# Shaping a minibinder for a Clostridium NUDIX hydrolase

The binder covers a patch of strands and neighbouring loops on a NUDIX hydrolase from Clostridium, where nonpolar side chains lie among lysines and acidic groups. The 74-residue minibinder meets this surface mainly through its N-terminal loop and first helix.

Target sequence: MEKRIVVVVKGIIKFKNKLLIVKRSDNDDVCPGEWEFPGGKIDFGERPEDALIREIGEEVGLAIKIEGILYTWTTMLNKYKQYIGLNYFCISESDHVTISFEHSDYKWVDEKEIKEYIKDEDILNKLRKIDLDNNKI

Starting binder: GSFTREERLEMYIAEIIASGNPSDEDMERLMRYLRAYLGDEFDAEKRAEIVASAKENFSPEKLAEFLAKLEELQ

The predicted pose of the binder on its target:
């Protein structure tokens, strides 16, 4: 079995003092839709930032300005498949979301609300580093 | 590109296992995802790979709990 690395880009997208989360479409009873930051896989030959702009446009219909990487992550599914994630802090000038068929819902959440959806304390700590008033990391 | 249903299951499973000490709720989520991921045949190769990952990441107590629950799925 050939070893593979899949690179994922995610957007932590701000409008005013809120961040965008999206809910995956749930087409079966076993895997109800999870809430997540929007994004997707990088295509071969694509720059990560270009992939993110493309995925966000496709998934939620927003134009974004990328401010920088907030955090990265990696997960080994097995000895042959590794996922690497690049989570960027981004600014949108609009909150007008048009979700694609890949998602069933979206929500703009403030700092207090985000804890209901993101349970990982390390991630919550990284989100707290964002200066939302000044769009800085 | 879009993630397939299988890829989403893989990512959710990997995320819970990587935590190392899942809550009872997360353990129940993990078992639901594994039933869907392993399928009716209970794919032995996929199972072995997931068990190896759990051995790398879970505390001894959680590993024992996981293995017992996994046997119940068969």
């Amino acid at each position: 079995m050939e070893k593979r690395i899949v690179v994922v880009v995610k957007g932590i997208i701000k409008f005013k003092n809120k961040l965008l989360i999206v809910k995956r479409s749930d087409n079966d009873d076993v895997c109800p839709g999870e809430w997540e930051f929007p994004g997707g896989k990088i295509d071969f030959g694509e720059r990560p930032e270009d992939a993110l702009i493309r995925e966000i446009g496709e998934e939620v219909g927003l134009a974004i300005k990328i401010e920088g990487i907030l955090y990265t992550w990696t997960t080994m599914l097995n000895k042959y498949k590794q996922y690497i994630g690049l989570n960027y802090f981004c600014i949108s000038e609009s909150d007008h979301v048009t979700i694609s068929f890949e998602h069933s819902d979206y929500k703009w959440v403030d700092e207090k609300e985000i804890k209901e959806y993101i349970k990982d304390e390390d991630i919550l700590n990284k989100l707290r580093k964002i200066d939302l008033d000044n769009n800085k990391i | 590109g879009s993630f397939t249903r299988e890829e989403r299951l893989e990512m959710y499973i990997a995320e819970i296992i990587a935590s190392g000490n899942p809550s009872d709720e997360d353990m129940e989520r993990l078992m639901r995802y594994l039933r869907a991921y392993l399928g009716d045949e209970f794919d032995a190769e996929k199972r072995a790979e997931i068990v190896a990952s759990a051995k790398e990441n879970f505390s001894p107590e959680k590993l024992a709990e996981f293995l017992a629950k996994l046997e119940e799925l068969q």

All structures and outcomes here are model predictions, so experiments might show something different. Residues belong to the binder unless marked as the target's.

## 1. F3->M + A14->K

F3, in the N-terminal loop, rests against target V8, G40 and K41, while A14 in helix 1 meets target T75 and L77. Is this pair of swaps positive, negative or null for affinity?

Result: Negative, the prediction says, so the starting design stays. No reliable pose emerges. Losing the ring or crowding a lysine into alanine's space could each be responsible.

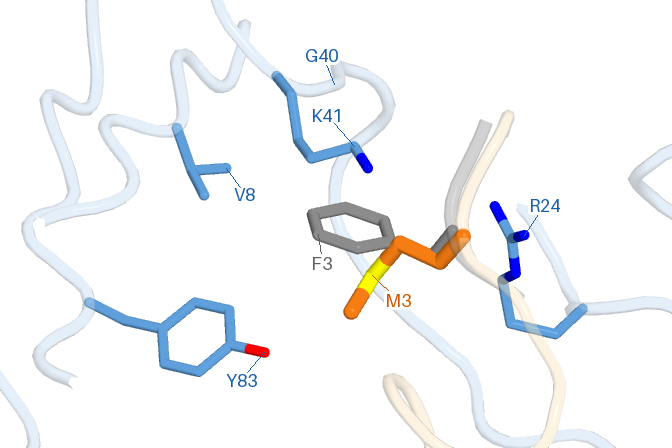
F3->M overlaid on the earlier pose near target V8, G40 and K41, with the old side chain gray, the new one orange and target residues blue. These views use one predicted model apiece and draw its polar contacts as dashes; only those that persist from model to model count as bonds in the text.

## 2. E10->K + A36->R

E10 in helix 1 touches target L77, forms a salt bridge with target K81 and hydrogen-bonds to target Y83. A36 in helix 2 contacts target V30. Should you prioritize this candidate?

Result: No, predicted binding falls, and the starting design stays. The binder's placement becomes uncertain. A lysine facing target K81 plausibly turns attraction into repulsion, though R36 may contribute.

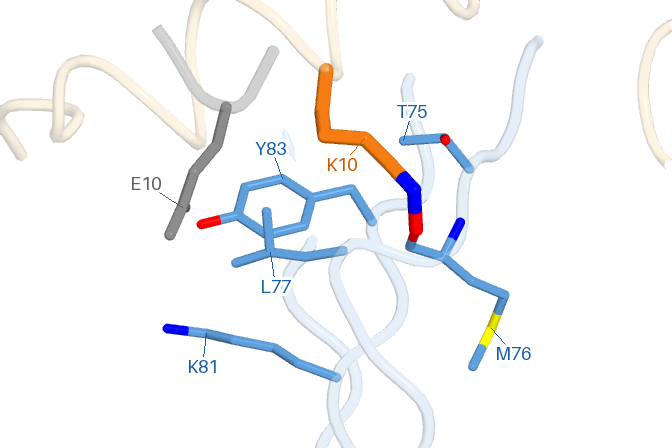
E10->K beside target L77, K81 and Y83.

## 3. E15->D

E15 in helix 1 only grazes target T75. Does binding drop when it is shortened?

Result: No, predicted binding holds about steady, and the swap is not kept. D15 grazes the same residue, and preserving the charge probably limits the effect.

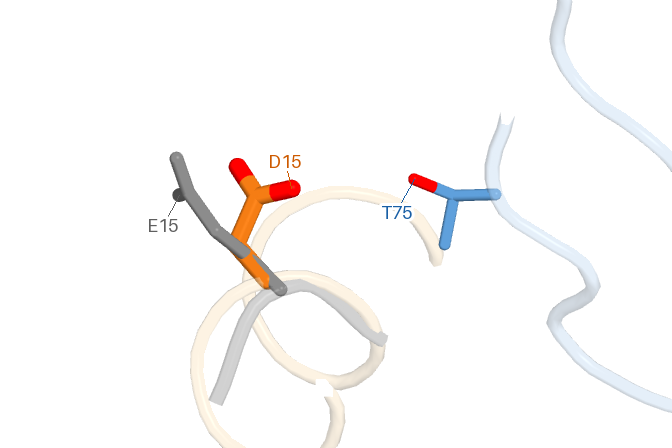
E15->D beside target T75.

## 4. Y37->H

Y37 in helix 2 makes marginal contact with target L77. How does histidine here affect the bound state?

Result: The modelled bound state is destabilised, so Y37 stays. The candidate has no dependable pose, which so faint a contact does not explain.

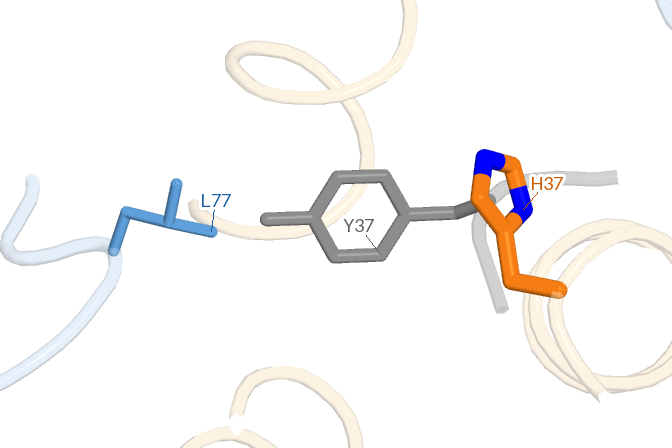
Y37->H overlaid on the earlier pose near target L77.

## 5. L9->F + L34->A

L9 in helix 1 leans on target C31, while L34 in helix 2 has no lasting target contact. True or false: this candidate binds less well than the best design so far?

Result: False; it is predicted to bind better, and both swaps carry forward. F9 lies against target V30, and A34 still lacks a steady partner. R5 trades its salt bridge to target D28 for one to target D29 and also engages target D26. The gain may come from this rearrangement, but neither swap can be credited alone.

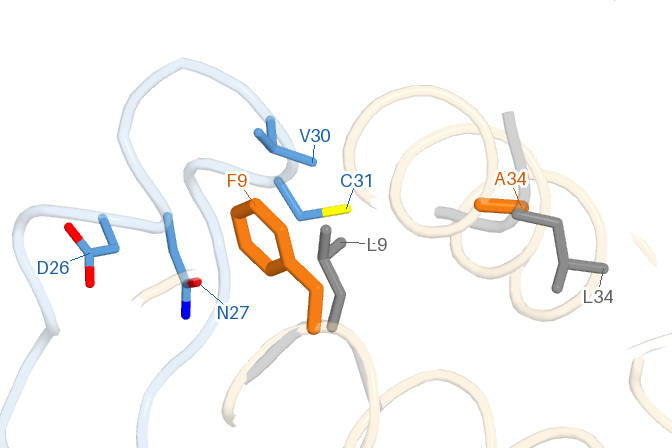
L9->F + L34->A with target D26, N27, V30 and C31.

## 6. E7->P + Y33->P

E7 in helix 1 pairs with the charge of target K41, and Y33 in helix 2 covers target V30 and C31. Do these swaps hurt or help?

Result: They hurt predicted binding badly and are dropped. No trustworthy pose remains. Proline lacks the backbone hydrogen that a helix uses for bonding, so the swaps may distort the helices as well as remove contacts.

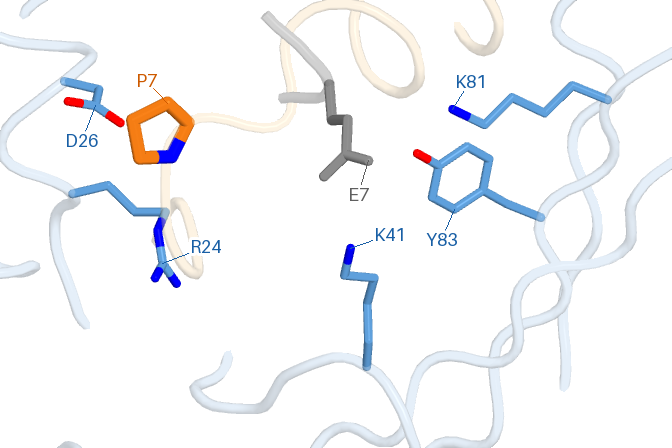
E7->P overlaid on the earlier pose near target K41, K81 and Y83.

## 7. D26->N

The binder's D26, in helix 2, has no consistent contact with the target. Is its neutral counterpart positive, negative or null for affinity?

Result: Strongly positive in the prediction, making this the best design so far. The pose shifts, N26 brushes target D120, and R8 and Y12 settle against target V30. Removing a negative charge likely eases the approach to the acidic stretch from target D120 to D122.

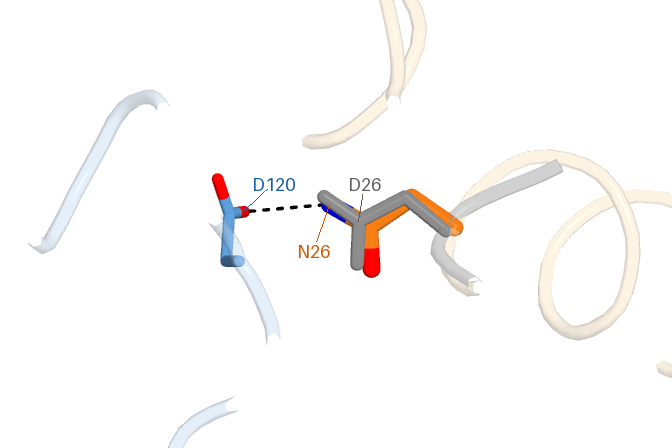
D26->N near target D120, with the old binder overlaid on the new pose.

## 8. E10->L + Y12->R

In helix 1, E10 bonds with target K81 and Y83 and touches target L77. Y12 lies on target V30 and C31 and hydrogen-bonds to target E36. Does this candidate deserve priority?

Result: No, computed binding falls sharply, and it is set aside. The pose moves, and L10 retains only target L77. R12 forms salt bridges with target E34 and E36, but these apparently cannot offset the losses, which include A14's contact with target W73.

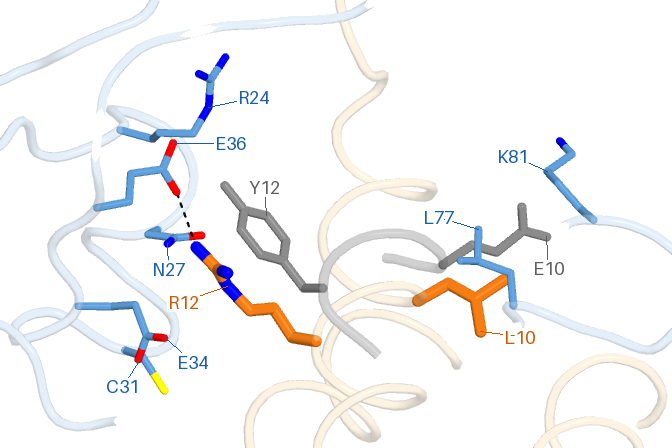
E10->L + Y12->R with target E34, E36, L77 and K81.

## 9. Y12->L + E49->Q

Y12 contacts target V30, C31 and E36, while E49 in helix 3 hydrogen-bonds to target N78. Does binding drop with these swaps?

Result: No, it is expected to stay about level, and neither swap is kept. Q49 preserves the hydrogen bond, L12 only skims target V30 and C31, and M11 gains contact with target W73. The tyrosine seems replaceable, at least in this pairing.

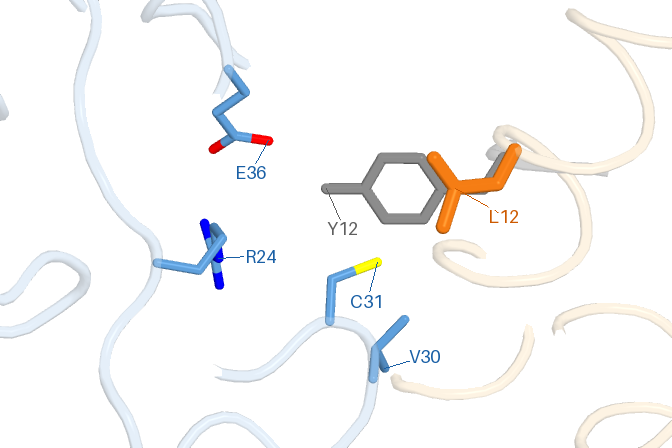
Y12->L beside target V30, C31 and E36.

## 10. R32->Y

R32 in helix 2 forms a salt bridge with target E34. What does tyrosine here do to the bound state?

Result: It destabilises the predicted complex, so R32 stays. Y32 makes only glancing contact with target D29, V30 and P32, probably a poor exchange for a charge pair.

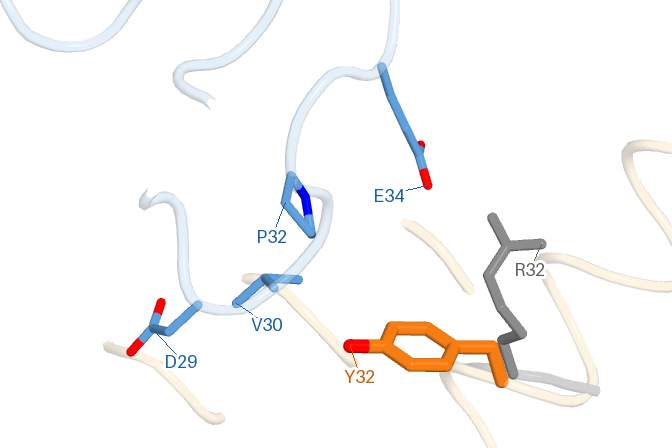
R32->Y among target D29, V30, P32 and E34.

## 11. F9->L + E25->A

F9 in helix 1 sits against target V30, and E25 in helix 2 against target K119. True or false: these swaps weaken binding relative to the best design so far?

Result: False; modelled binding improves, and both carry forward. L9 still meets target V30, while A25 lightly touches target K119 and E121. S19 and N26 gain hydrogen bonds to target D122, and S23 meets target E121. Shedding another acid near this acidic stretch may help, although the return to leucine is not tested separately.

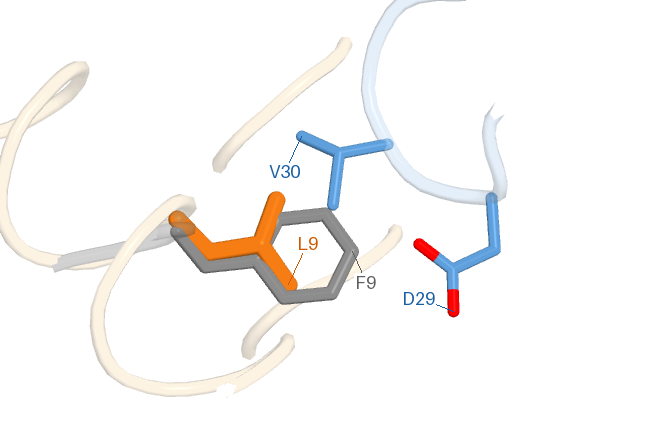
F9->L beside target D29 and V30.

## 12. S23->W

S23, in the loop between helices 1 and 2, nestles against target E121. Does tryptophan hurt or help?

Result: It hurts greatly in the prediction, and S23 stays. The binder cannot be placed with confidence, perhaps because the large ring does not fit where serine does.

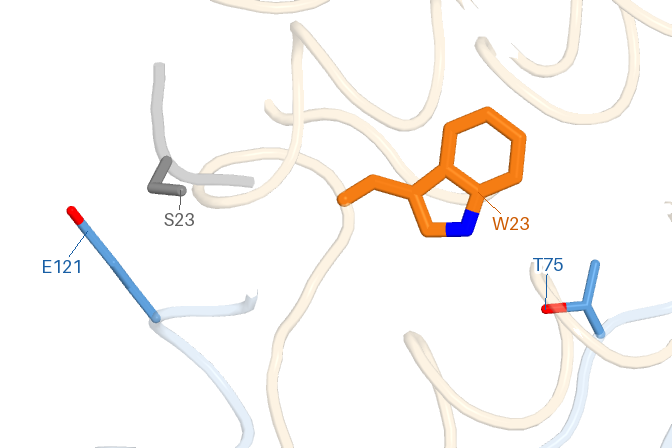
S23->W overlaid on the earlier pose with target T75 and E121.

## 13. F3->L + S23->W

Both positions lie in loops, F3 against target V8, G40 and K41, and S23 against target E121. Would you rate the combination positive, negative or null?

Result: Strongly negative for predicted affinity, so it is dropped. In a shifted pose, L3 keeps only target K41 and W23 finds no stable partner. Since S23->W is very damaging alone, the cost of L3 is unclear.

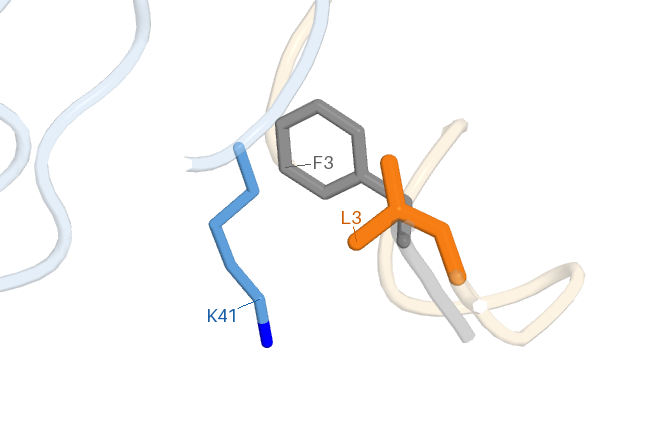
F3->L near target K41, with the old binder overlaid on the new pose.

## 14. A18->S + N57->Q

A18 in helix 1 touches target W73, and its backbone hydrogen-bonds to target T75. N57 in helix 3 just reaches that same threonine. Should you favor this candidate?

Result: There is no particular reason to; predicted binding is about unchanged, and it is not kept. S18 preserves alanine's contacts, and Q57 adds hydrogen bonds to target T75 and the backbone of target T74. These may do little more than replace bonds to water.

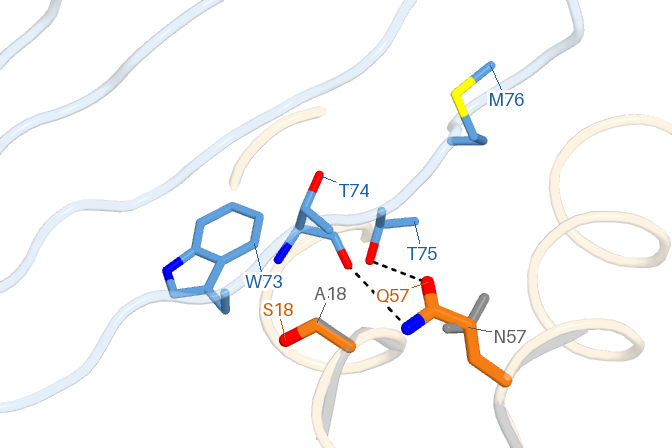
A18->S + N57->Q along target W73, T74, T75 and M76.

## 15. E7->R + S23->R

E7 in helix 1 now forms salt bridges with target R4 and K41, and loop residue S23 adjoins target E121. Does binding drop with two arginines?

Result: Yes, predicted binding drops steeply, and neither is kept. No convincing pose is found. R7 probably repels its basic neighbours, and R23 may be too bulky despite its complementary charge.

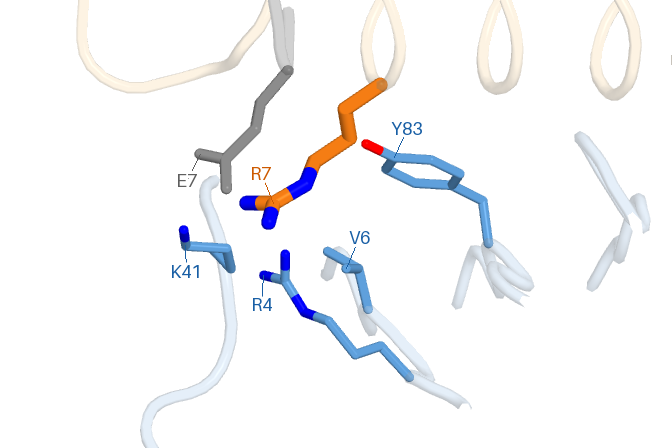
E7->R overlaid on the earlier pose near target R4 and K41.

## 16. L9->Q + E10->F

In helix 1, L9 touches target V30, while E10 engages target L77, K81 and Y83. How does the bound state respond to these swaps?

Result: It is heavily destabilised in the model, and the candidate is discarded. Q9 still reaches target V30, and F10 lies against target T75, L77 and Y83. Nonpolar contact seems unable to replace glutamate's salt bridge and hydrogen bond, though a polar Q9 may also cost something.

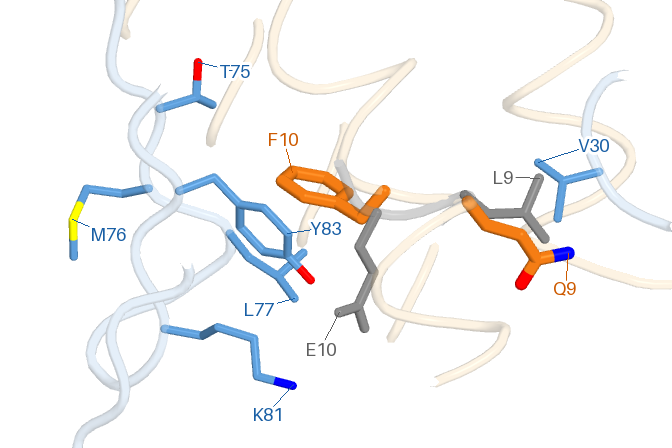
L9->Q + E10->F with target V30, L77, K81 and Y83.

## What this target wants

The best design overall is candidate 11: GSFTREERLEMYIAEIIASGNPSDANMERLMRYARAYLGDEFDAEKRAEIVASAKENFSPEKLAEFLAKLEELQ

It carries E25->A + D26->N + L34->A, with position 9 back at leucine. It is predicted to bind far better than the start, through a confidently modelled interface.

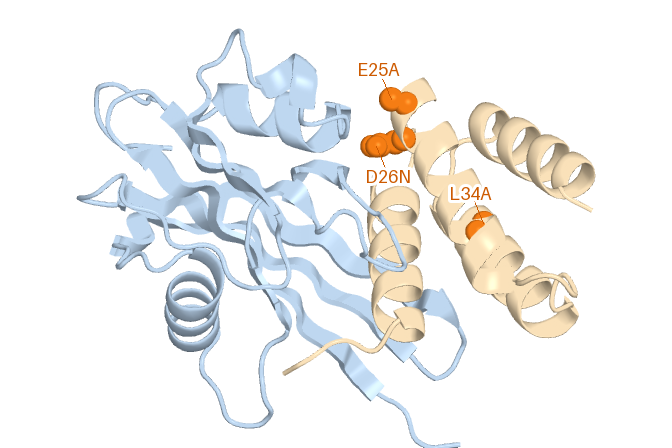
The final complex, with the target pale blue, the binder pale orange and side chains that differ from the start as orange spheres.

The predictions favor an interface built on helix 1, with glutamates facing the target's basic residues: E7 for target R4 and K41, and E10 for target K81 and the nearby Y83. Nonpolar contact comes from F3 on target V8 and G40, L9 on target V30, and small A14 and A18 on target W73 and T75. These positions change only in paired swaps, so their individual importance is inferred.

Around helix 2, the predictions favor keeping R32 opposite target E34, retaining Y37, and presenting compact, uncharged side chains at 23, 25 and 26 to the target's acidic D120 to D122. Neutralising position 26 gives the clearest predicted gain from a single swap.

They disfavor bulk at 23, prolines in the contact helices, and giving up the acids at 7 and 10, even when a replacement makes new contacts.